The target was a tetratricopeptide repeat protein from Campylobacter.

Target sequence: MQKDLMSCYAGFGDTLYKMGDFNGAYVKHAVAFGICEEVFGTDGVNLLRAKYYALMAGDLAGLGNKKEALQNYEKALKIANKILEKNGDKHAKSLKAELESKIKEL

Starting nanobody, numbered sequentially along the chain: EVQLVESGGGLVQPGGSLTLSCAASGFTIRSFFMAWYRQAPGKKRELVAYIFSNGTSDYMKSVKGRFTISRDNAKNSVYLQMNSLRAEDTAVYYCAAFDPARPRWYWGQGTLVTVSS

Predicted structure:
Amino acid sequence: MQKDLMSCYAGFGDTLYKMGDFNGAYVKHAVAFGICEEVFGTDGVNLLRAKYYALMAGDLAGLGNKKEALQNYEKALKIANKILEKNGDKHAKSLKAELESKIKEL
Amino acid sequence: EVQLVESGGGLVQPGGSLTLSCAASGFTIRSFFMAWYRQAPGKKRELVAYIFSNGTSDYMKSVKGRFTISRDNAKNSVYLQMNSLRAEDTAVYYCAAFDPARPRWYWGQGTLVTVSS
Repeated sequence: MQKDLMSCYAGFGDTLYKMGDFNGAYVKHAVAFGICEEVFGTDGVNLLRAKYYALMAGDLAGLGNKKEALQNYEKALKIANKILEKNGDKHAKSLKAELESKIKEL
Repeated sequence: EVQLVESGGGLVQPGGSLTLSCAASGFTIRSFFMAWYRQAPGKKRELVAYIFSNGTSDYMKSVKGRFTISRDNAKNSVYLQMNSLRAEDTAVYYCAAFDPARPRWYWGQGTLVTVSS
């Protein structure tokens, strides 16, 4: 369904990222992000939405767009922090640490 | 207000050609990446082609070599040249713009392309 299509585009983006095709990766991740917003809304607080912000941020960083990368990392971090405040989710804690490391490397 | 208005859809025979246009208003497309999606009856909307601000473009496998996406930043417009059309290309075609700063997708209303004998 829509979630299967979302996962397919995200996987294509991940592969393109690993190949160094940051433009292609960004497109696929942006498409998956759009599906995520259709399924979960534009203001959803969930790890998947935070993951897509982080993926697009990584793609933008690979393209040399540091300001836009930071903006997306910060959006991902905001969601991770909200989830940690709610329930101490271990995946949100792991994501937060990864995001902080990525922001430092900018 | 952000608007994307598609035009150029219609009825065309298999093997024919059609040019879709997308005029943007309320923003400048210069920093956005632009895309065409399509949605056939009973199917999910799918990405057809995209073009970055620097002109880099790519296509879905089934249209590569037949379709050409282009942008004209001065006219604030995006085009899709569709050649060698097949029945499977029948769909509503949507112009879409992705603002990387938000990030956010903006969508047009769509234009119908019918490929039929």

All the structures and binding outcomes described here were computed rather than measured.

## Variant 1: position 52

We began in the binder's CDR2, with phenylalanine 52 to leucine. The ring had rested against the target's Asn23 and Val27. This substitution was expected to enhance affinity, and it became the baseline. Leucine kept only Asn23, and the binder's Phe98 lost touch with target Met56, so the contacts did not explain the gain.

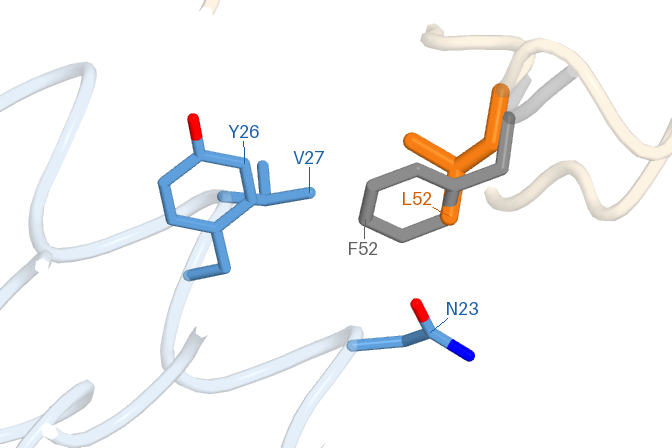
Phenylalanine 52 to leucine, with the old side chain in gray, the new one in orange, and target Asn23, Tyr26 and Val27 in blue. Throughout, dashed lines are the polar contacts of just the one model drawn; the description keeps to bonds found in a majority of the models.

## Variant 2: position 103

Next came proline 103 to phenylalanine, in CDR3, where the proline sat against the target's Phe33, Tyr53 and Lys75. A large reduction in affinity was predicted. The binder could not be placed reliably, perhaps because the bulky ring did not fit where compact proline had.

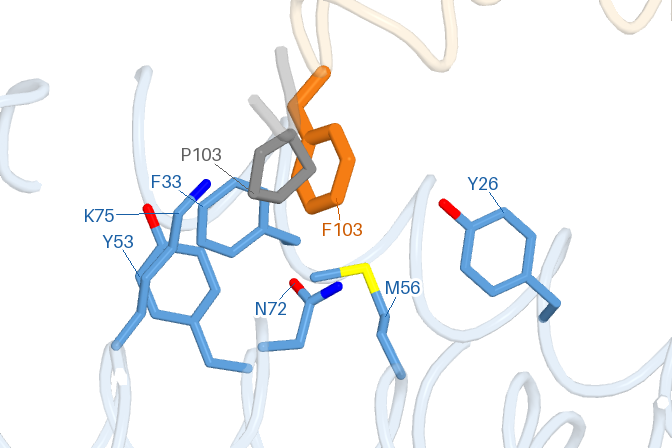
Proline 103 to phenylalanine, among target Phe33, Tyr53, Met56 and Lys75.

## Variant 3: positions 52, 101 and 102

Here we had leucine 52 back to phenylalanine, alanine 101 to serine and arginine 102 to threonine. On the target, leucine had contacted Asn23, alanine had grazed Gln71 and Lys75, and arginine had made a backbone hydrogen bond with Lys75. Together, the substitutions were expected to reduce affinity sharply. No trustworthy complex emerged. Since the starting design had accommodated Phe52, suspicion fell on the CDR3 pair, though neither was tested alone.

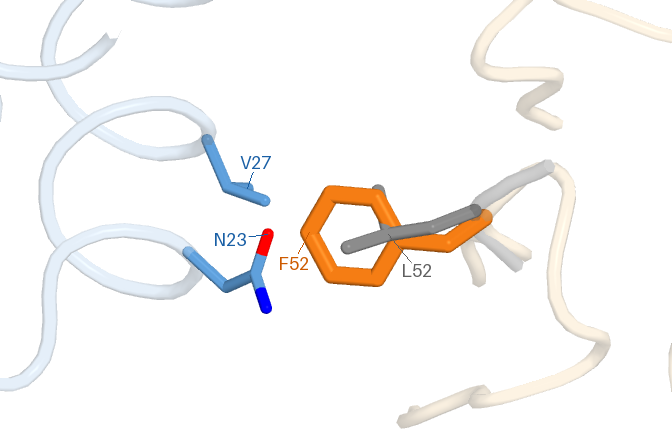
Leucine 52 to phenylalanine, beside target Asn23 and Val27.

## Variant 4: position 103

Proline 103 to asparagine put a polar side chain at the spot facing target Phe33, Tyr53 and Lys75. Predicted affinity fell steeply, and the binding geometry was uncertain. An amide probably suited this largely aromatic patch poorly, and it lacked proline's restraint on the backbone.

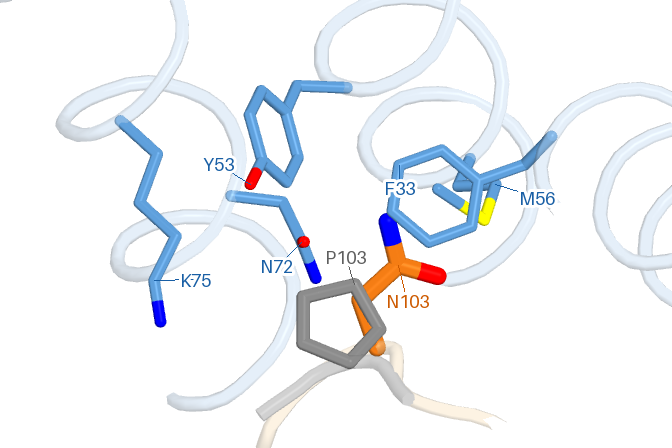
Proline 103 to asparagine, laid onto the earlier pose near target Phe33, Tyr53 and Lys75.

## Variant 5: position 98

Elsewhere in CDR3, phenylalanine 98 to methionine replaced a ring lying against the target's Tyr26 and Ala30. This was expected to reduce affinity greatly. There was no dependable structure to inspect, but methionine is also hydrophobic, which suggested that the ring's flat, rigid shape mattered.

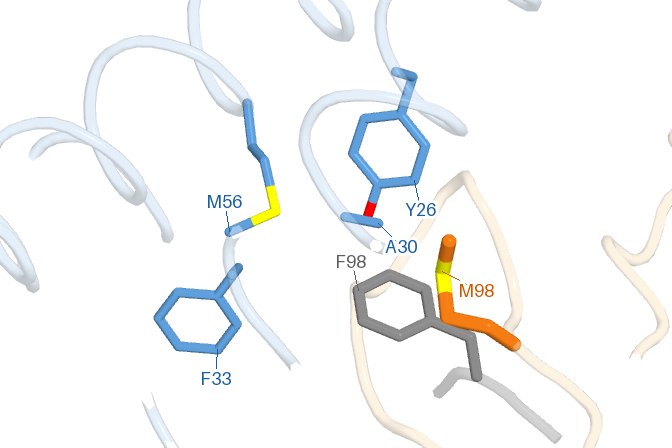
Phenylalanine 98 to methionine, with target Tyr26, Ala30, Phe33 and Met56.

## Variant 6: position 50

Back in CDR2, tyrosine 50 to phenylalanine removed the hydroxyl from a residue touching target Val27. The prediction was a severe reduction in affinity, with no settled placement of the binder. The hydroxyl apparently mattered, although the contact with Val27 did not tell us why.

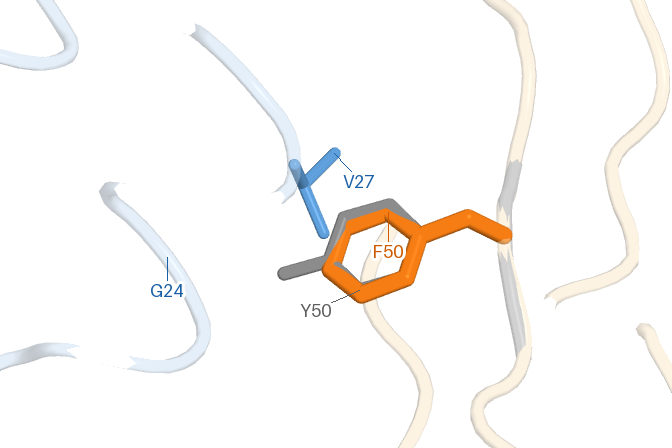
Tyrosine 50 to phenylalanine, overlaid on the earlier pose beside target Gly24 and Val27.

## Variant 7: positions 98, 102 and 105

This variant combined phenylalanine 98 to tyrosine, arginine 102 to glutamine and tryptophan 105 to tyrosine. The phenylalanine had touched target Tyr26 and Ala30, and the arginine had its backbone hydrogen bond with Lys75. The tryptophan had covered target Ala30 and Val31 while hydrogen bonding to the Ala30 backbone.

The combination was expected to reduce affinity substantially, and it gave no credible complex. Losing tryptophan's broad ring and its hydrogen bond was a plausible cause, but we could not separate the substitutions.

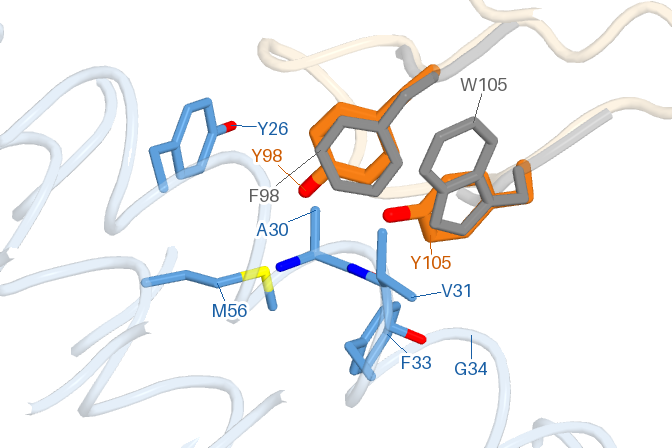
Phenylalanine 98 and tryptophan 105 each to tyrosine, laid onto the earlier pose near target Tyr26, Ala30 and Val31.

## Variant 8: position 52

Leucine 52 to valine shortened the side chain that met target Asn23. Affinity was predicted to fall. Valine lost that contact and only brushed target Val27, so the position seemed to need a longer reach.

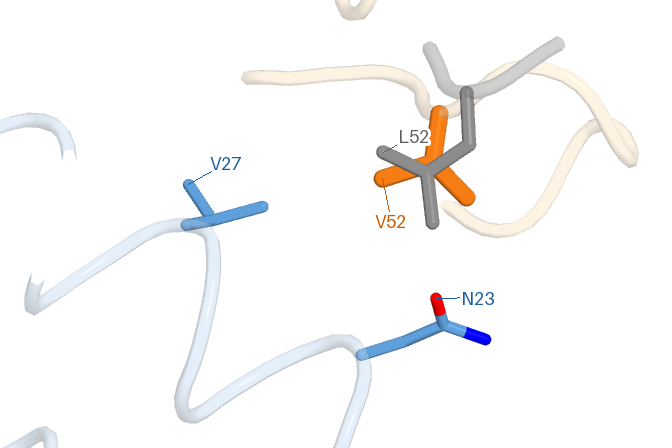
Leucine 52 to valine, with target Asn23 and Val27.

## Variant 9: position 50

With tyrosine 50 to glutamine, a flexible polar chain replaced the ring on target Val27. Modelled affinity was greatly reduced, and the binder's position was unresolved. Neither a bare ring nor a polar group had stood in for tyrosine, suggesting that both features counted.

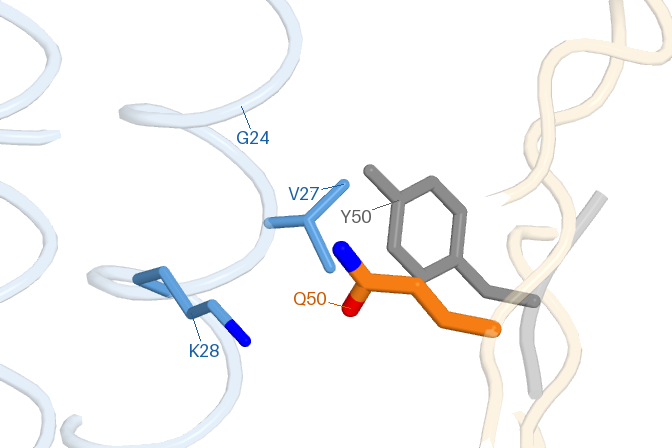
Tyrosine 50 to glutamine, near target Gly24, Val27 and Lys28.

## Variant 10: position 103

Proline 103 to glycine removed the side chain that met target Phe33, Tyr53 and Lys75. The expected result was far lower affinity, and no convincing arrangement was found. Large, polar and minimal replacements had all fared alike, so proline likely supplied both a snug fit and a stiff loop.

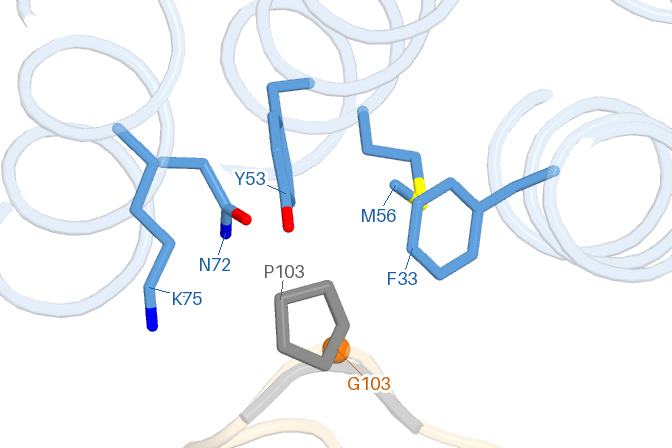
Proline 103 to glycine, superimposed on the earlier pose with target Phe33, Tyr53 and Lys75.

## Variant 11: positions 52, 100 and 102

Then came leucine 52 to phenylalanine, proline 100 to methionine and arginine 102 to aspartate. Leucine had touched target Asn23, proline had leaned on Tyr26, and arginine had its backbone hydrogen bond with Lys75. This set was expected to enhance affinity, and all three substitutions entered the baseline.

The binder's Phe52 now spanned target Asn23, Tyr26 and Val27. Its Met100 lay on target Tyr26 and made a backbone hydrogen bond with Asn72, while its Asp102 pressed against target Lys75 in a salt bridge. Nearby, binder Phe98 gained target Phe33 and Met56, and binder Pro103 gained Asn72. Pairing opposite charges was an appealing explanation, but this variant alone could not assign the credit.

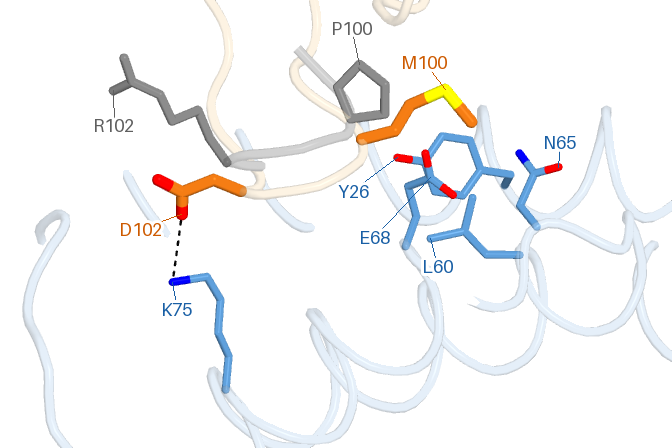
Proline 100 to methionine and arginine 102 to aspartate, with target Tyr26, Leu60, Glu68 and Lys75.

## Variant 12: position 102

Aspartate 102 back to arginine changed only the residue paired with target Lys75. It was expected to reduce affinity markedly. Arginine hardly reached the lysine, the salt bridge disappeared, and binder Pro103 lost its contact with that lysine too. Here was more direct evidence that a negative charge suited this spot better than a positive one.

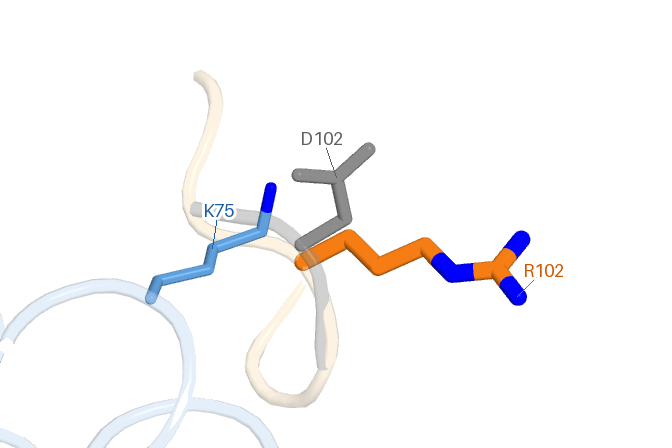
Aspartate 102 to arginine, beside target Lys75.

## Variant 13: position 101

Next door, alanine 101 to asparagine enlarged a residue that skimmed target Glu68, Gln71, Asn72 and Lys75. The computation pointed to reduced affinity. Asparagine did settle against Gln71, but perhaps that contact failed to repay the cost of taking water away from an amide.

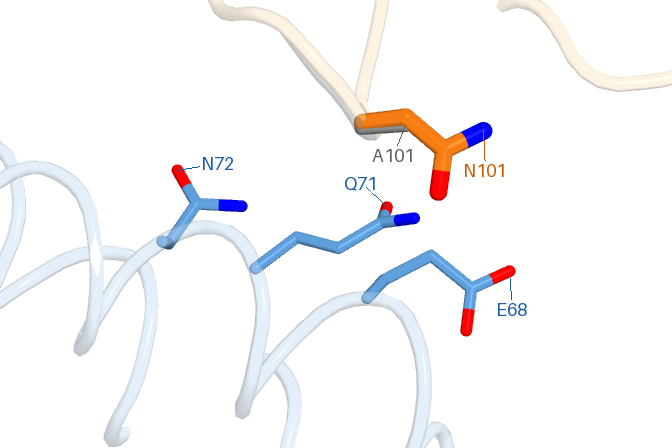
Alanine 101 to asparagine, near target Glu68, Gln71 and Asn72.

## Variant 14: positions 52, 98 and 100

Phenylalanine 52 to leucine arrived with phenylalanine 98 to methionine and methionine 100 to aspartate. Each old residue had touched target Tyr26. Beyond that, the first had met target Asn23 and Val27, the second had met Ala30, Phe33 and Met56, and the third had a backbone hydrogen bond with Asn72.

A large loss of affinity was expected, and the complex could not be modelled with confidence. Methionine at 98 had already fared badly alone, making it a likely contributor, though the others may have added to the damage.

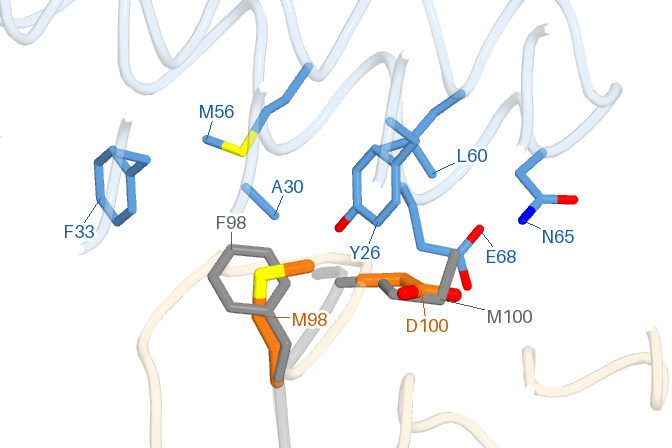
Phenylalanine 98 to methionine and methionine 100 to aspartate, overlaid on the earlier pose with target Tyr26, Ala30, Phe33 and Met56.

## Variant 15: position 100

Methionine 100 back to proline exchanged the residue that lay on target Tyr26 and hydrogen bonded with Asn72. Expected affinity was essentially unchanged, and the baseline kept methionine. Proline retained the backbone hydrogen bond but lost Tyr26, suggesting that methionine's side chain contributed little.

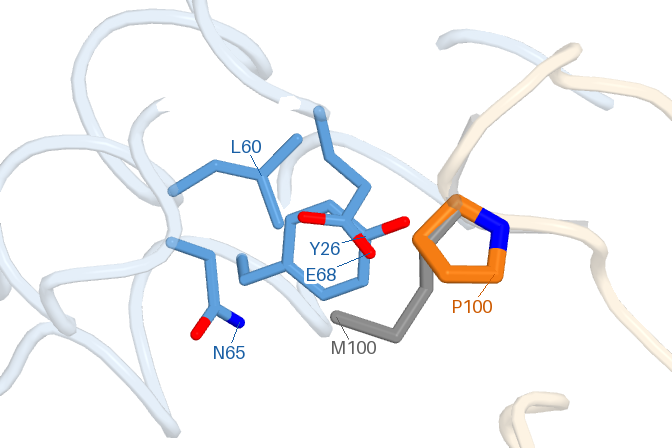
Methionine 100 to proline, with target Tyr26, Leu60, Asn65 and Glu68.

## Variant 16: position 33

In the binder's CDR1, phenylalanine 33 to isoleucine replaced a ring resting on target Val27. This was expected to enhance affinity, and it was carried forward. Isoleucine contacted target Tyr26 instead, and the binder's framework Leu47 gained packing and a backbone hydrogen bond with target Tyr9. Meanwhile, binder Met100 and Pro103 lost their links to target Asn72, and Asp102 kept its salt bridge but no longer pressed against Lys75. The smaller side chain may have let the whole nanobody settle differently.

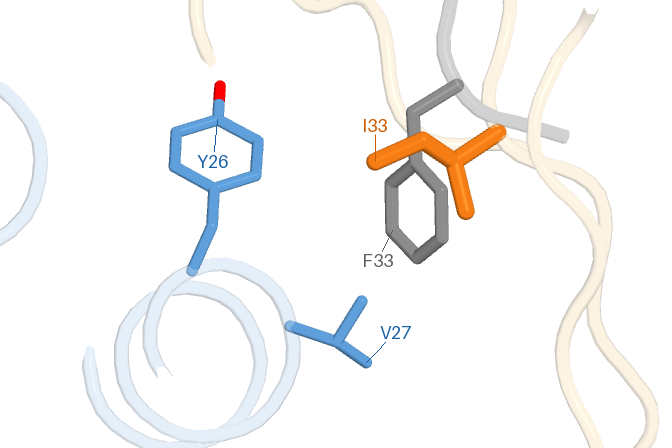
Phenylalanine 33 to isoleucine, beside target Tyr26 and Val27.

## What the predictions favored

That last variant was the best overall, with far higher predicted affinity than the start. It differed by phenylalanine 33 to isoleucine, proline 100 to methionine and arginine 102 to aspartate.

Final sequence: EVQLVESGGGLVQPGGSLTLSCAASGFTIRSFIMAWYRQAPGKKRELVAYIFSNGTSDYMKSVKGRFTISRDNAKNSVYLQMNSLRAEDTAVYYCAAFDMADPRWYWGQGTLVTVSS

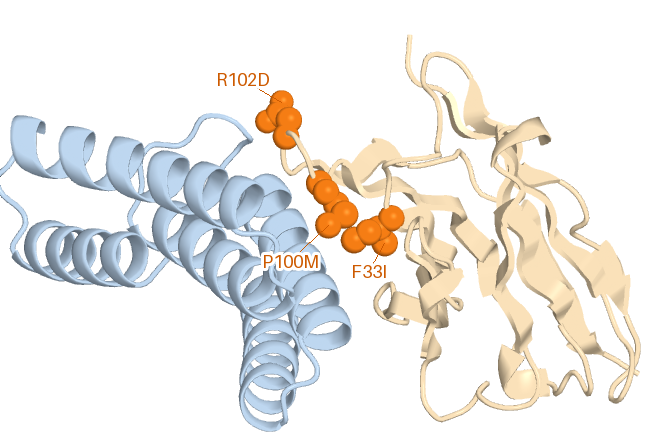
The whole final complex, with the target in pale blue, the binder in pale orange and the side chains that differ from the start as orange spheres.

So what did this target want? The predictions favored closely fitted hydrophobic side chains against its helices. In CDR3, that meant Phe98 on target Tyr26, Ala30 and Met56, rigid Pro103 on target Phe33, Tyr53 and Met56, and Trp105 on target Ala30 and Val31, although the tryptophan was never changed alone. Beside them, the favored partner for target Lys75 was an acidic residue at 102.

In the other loops, the predictions preferred tyrosine at 50, isoleucine over phenylalanine at 33, and leucine or phenylalanine at 52. The framework added contacts that were never directly probed, including a salt bridge from Arg45 to target Glu38. Position 100 accepted methionine or proline. The things to avoid, by these predictions, were replacing the binder's Tyr50, Phe98 or Pro103, shortening 52 to valine, enlarging 101 to asparagine, and setting a positive charge opposite the target's Lys75.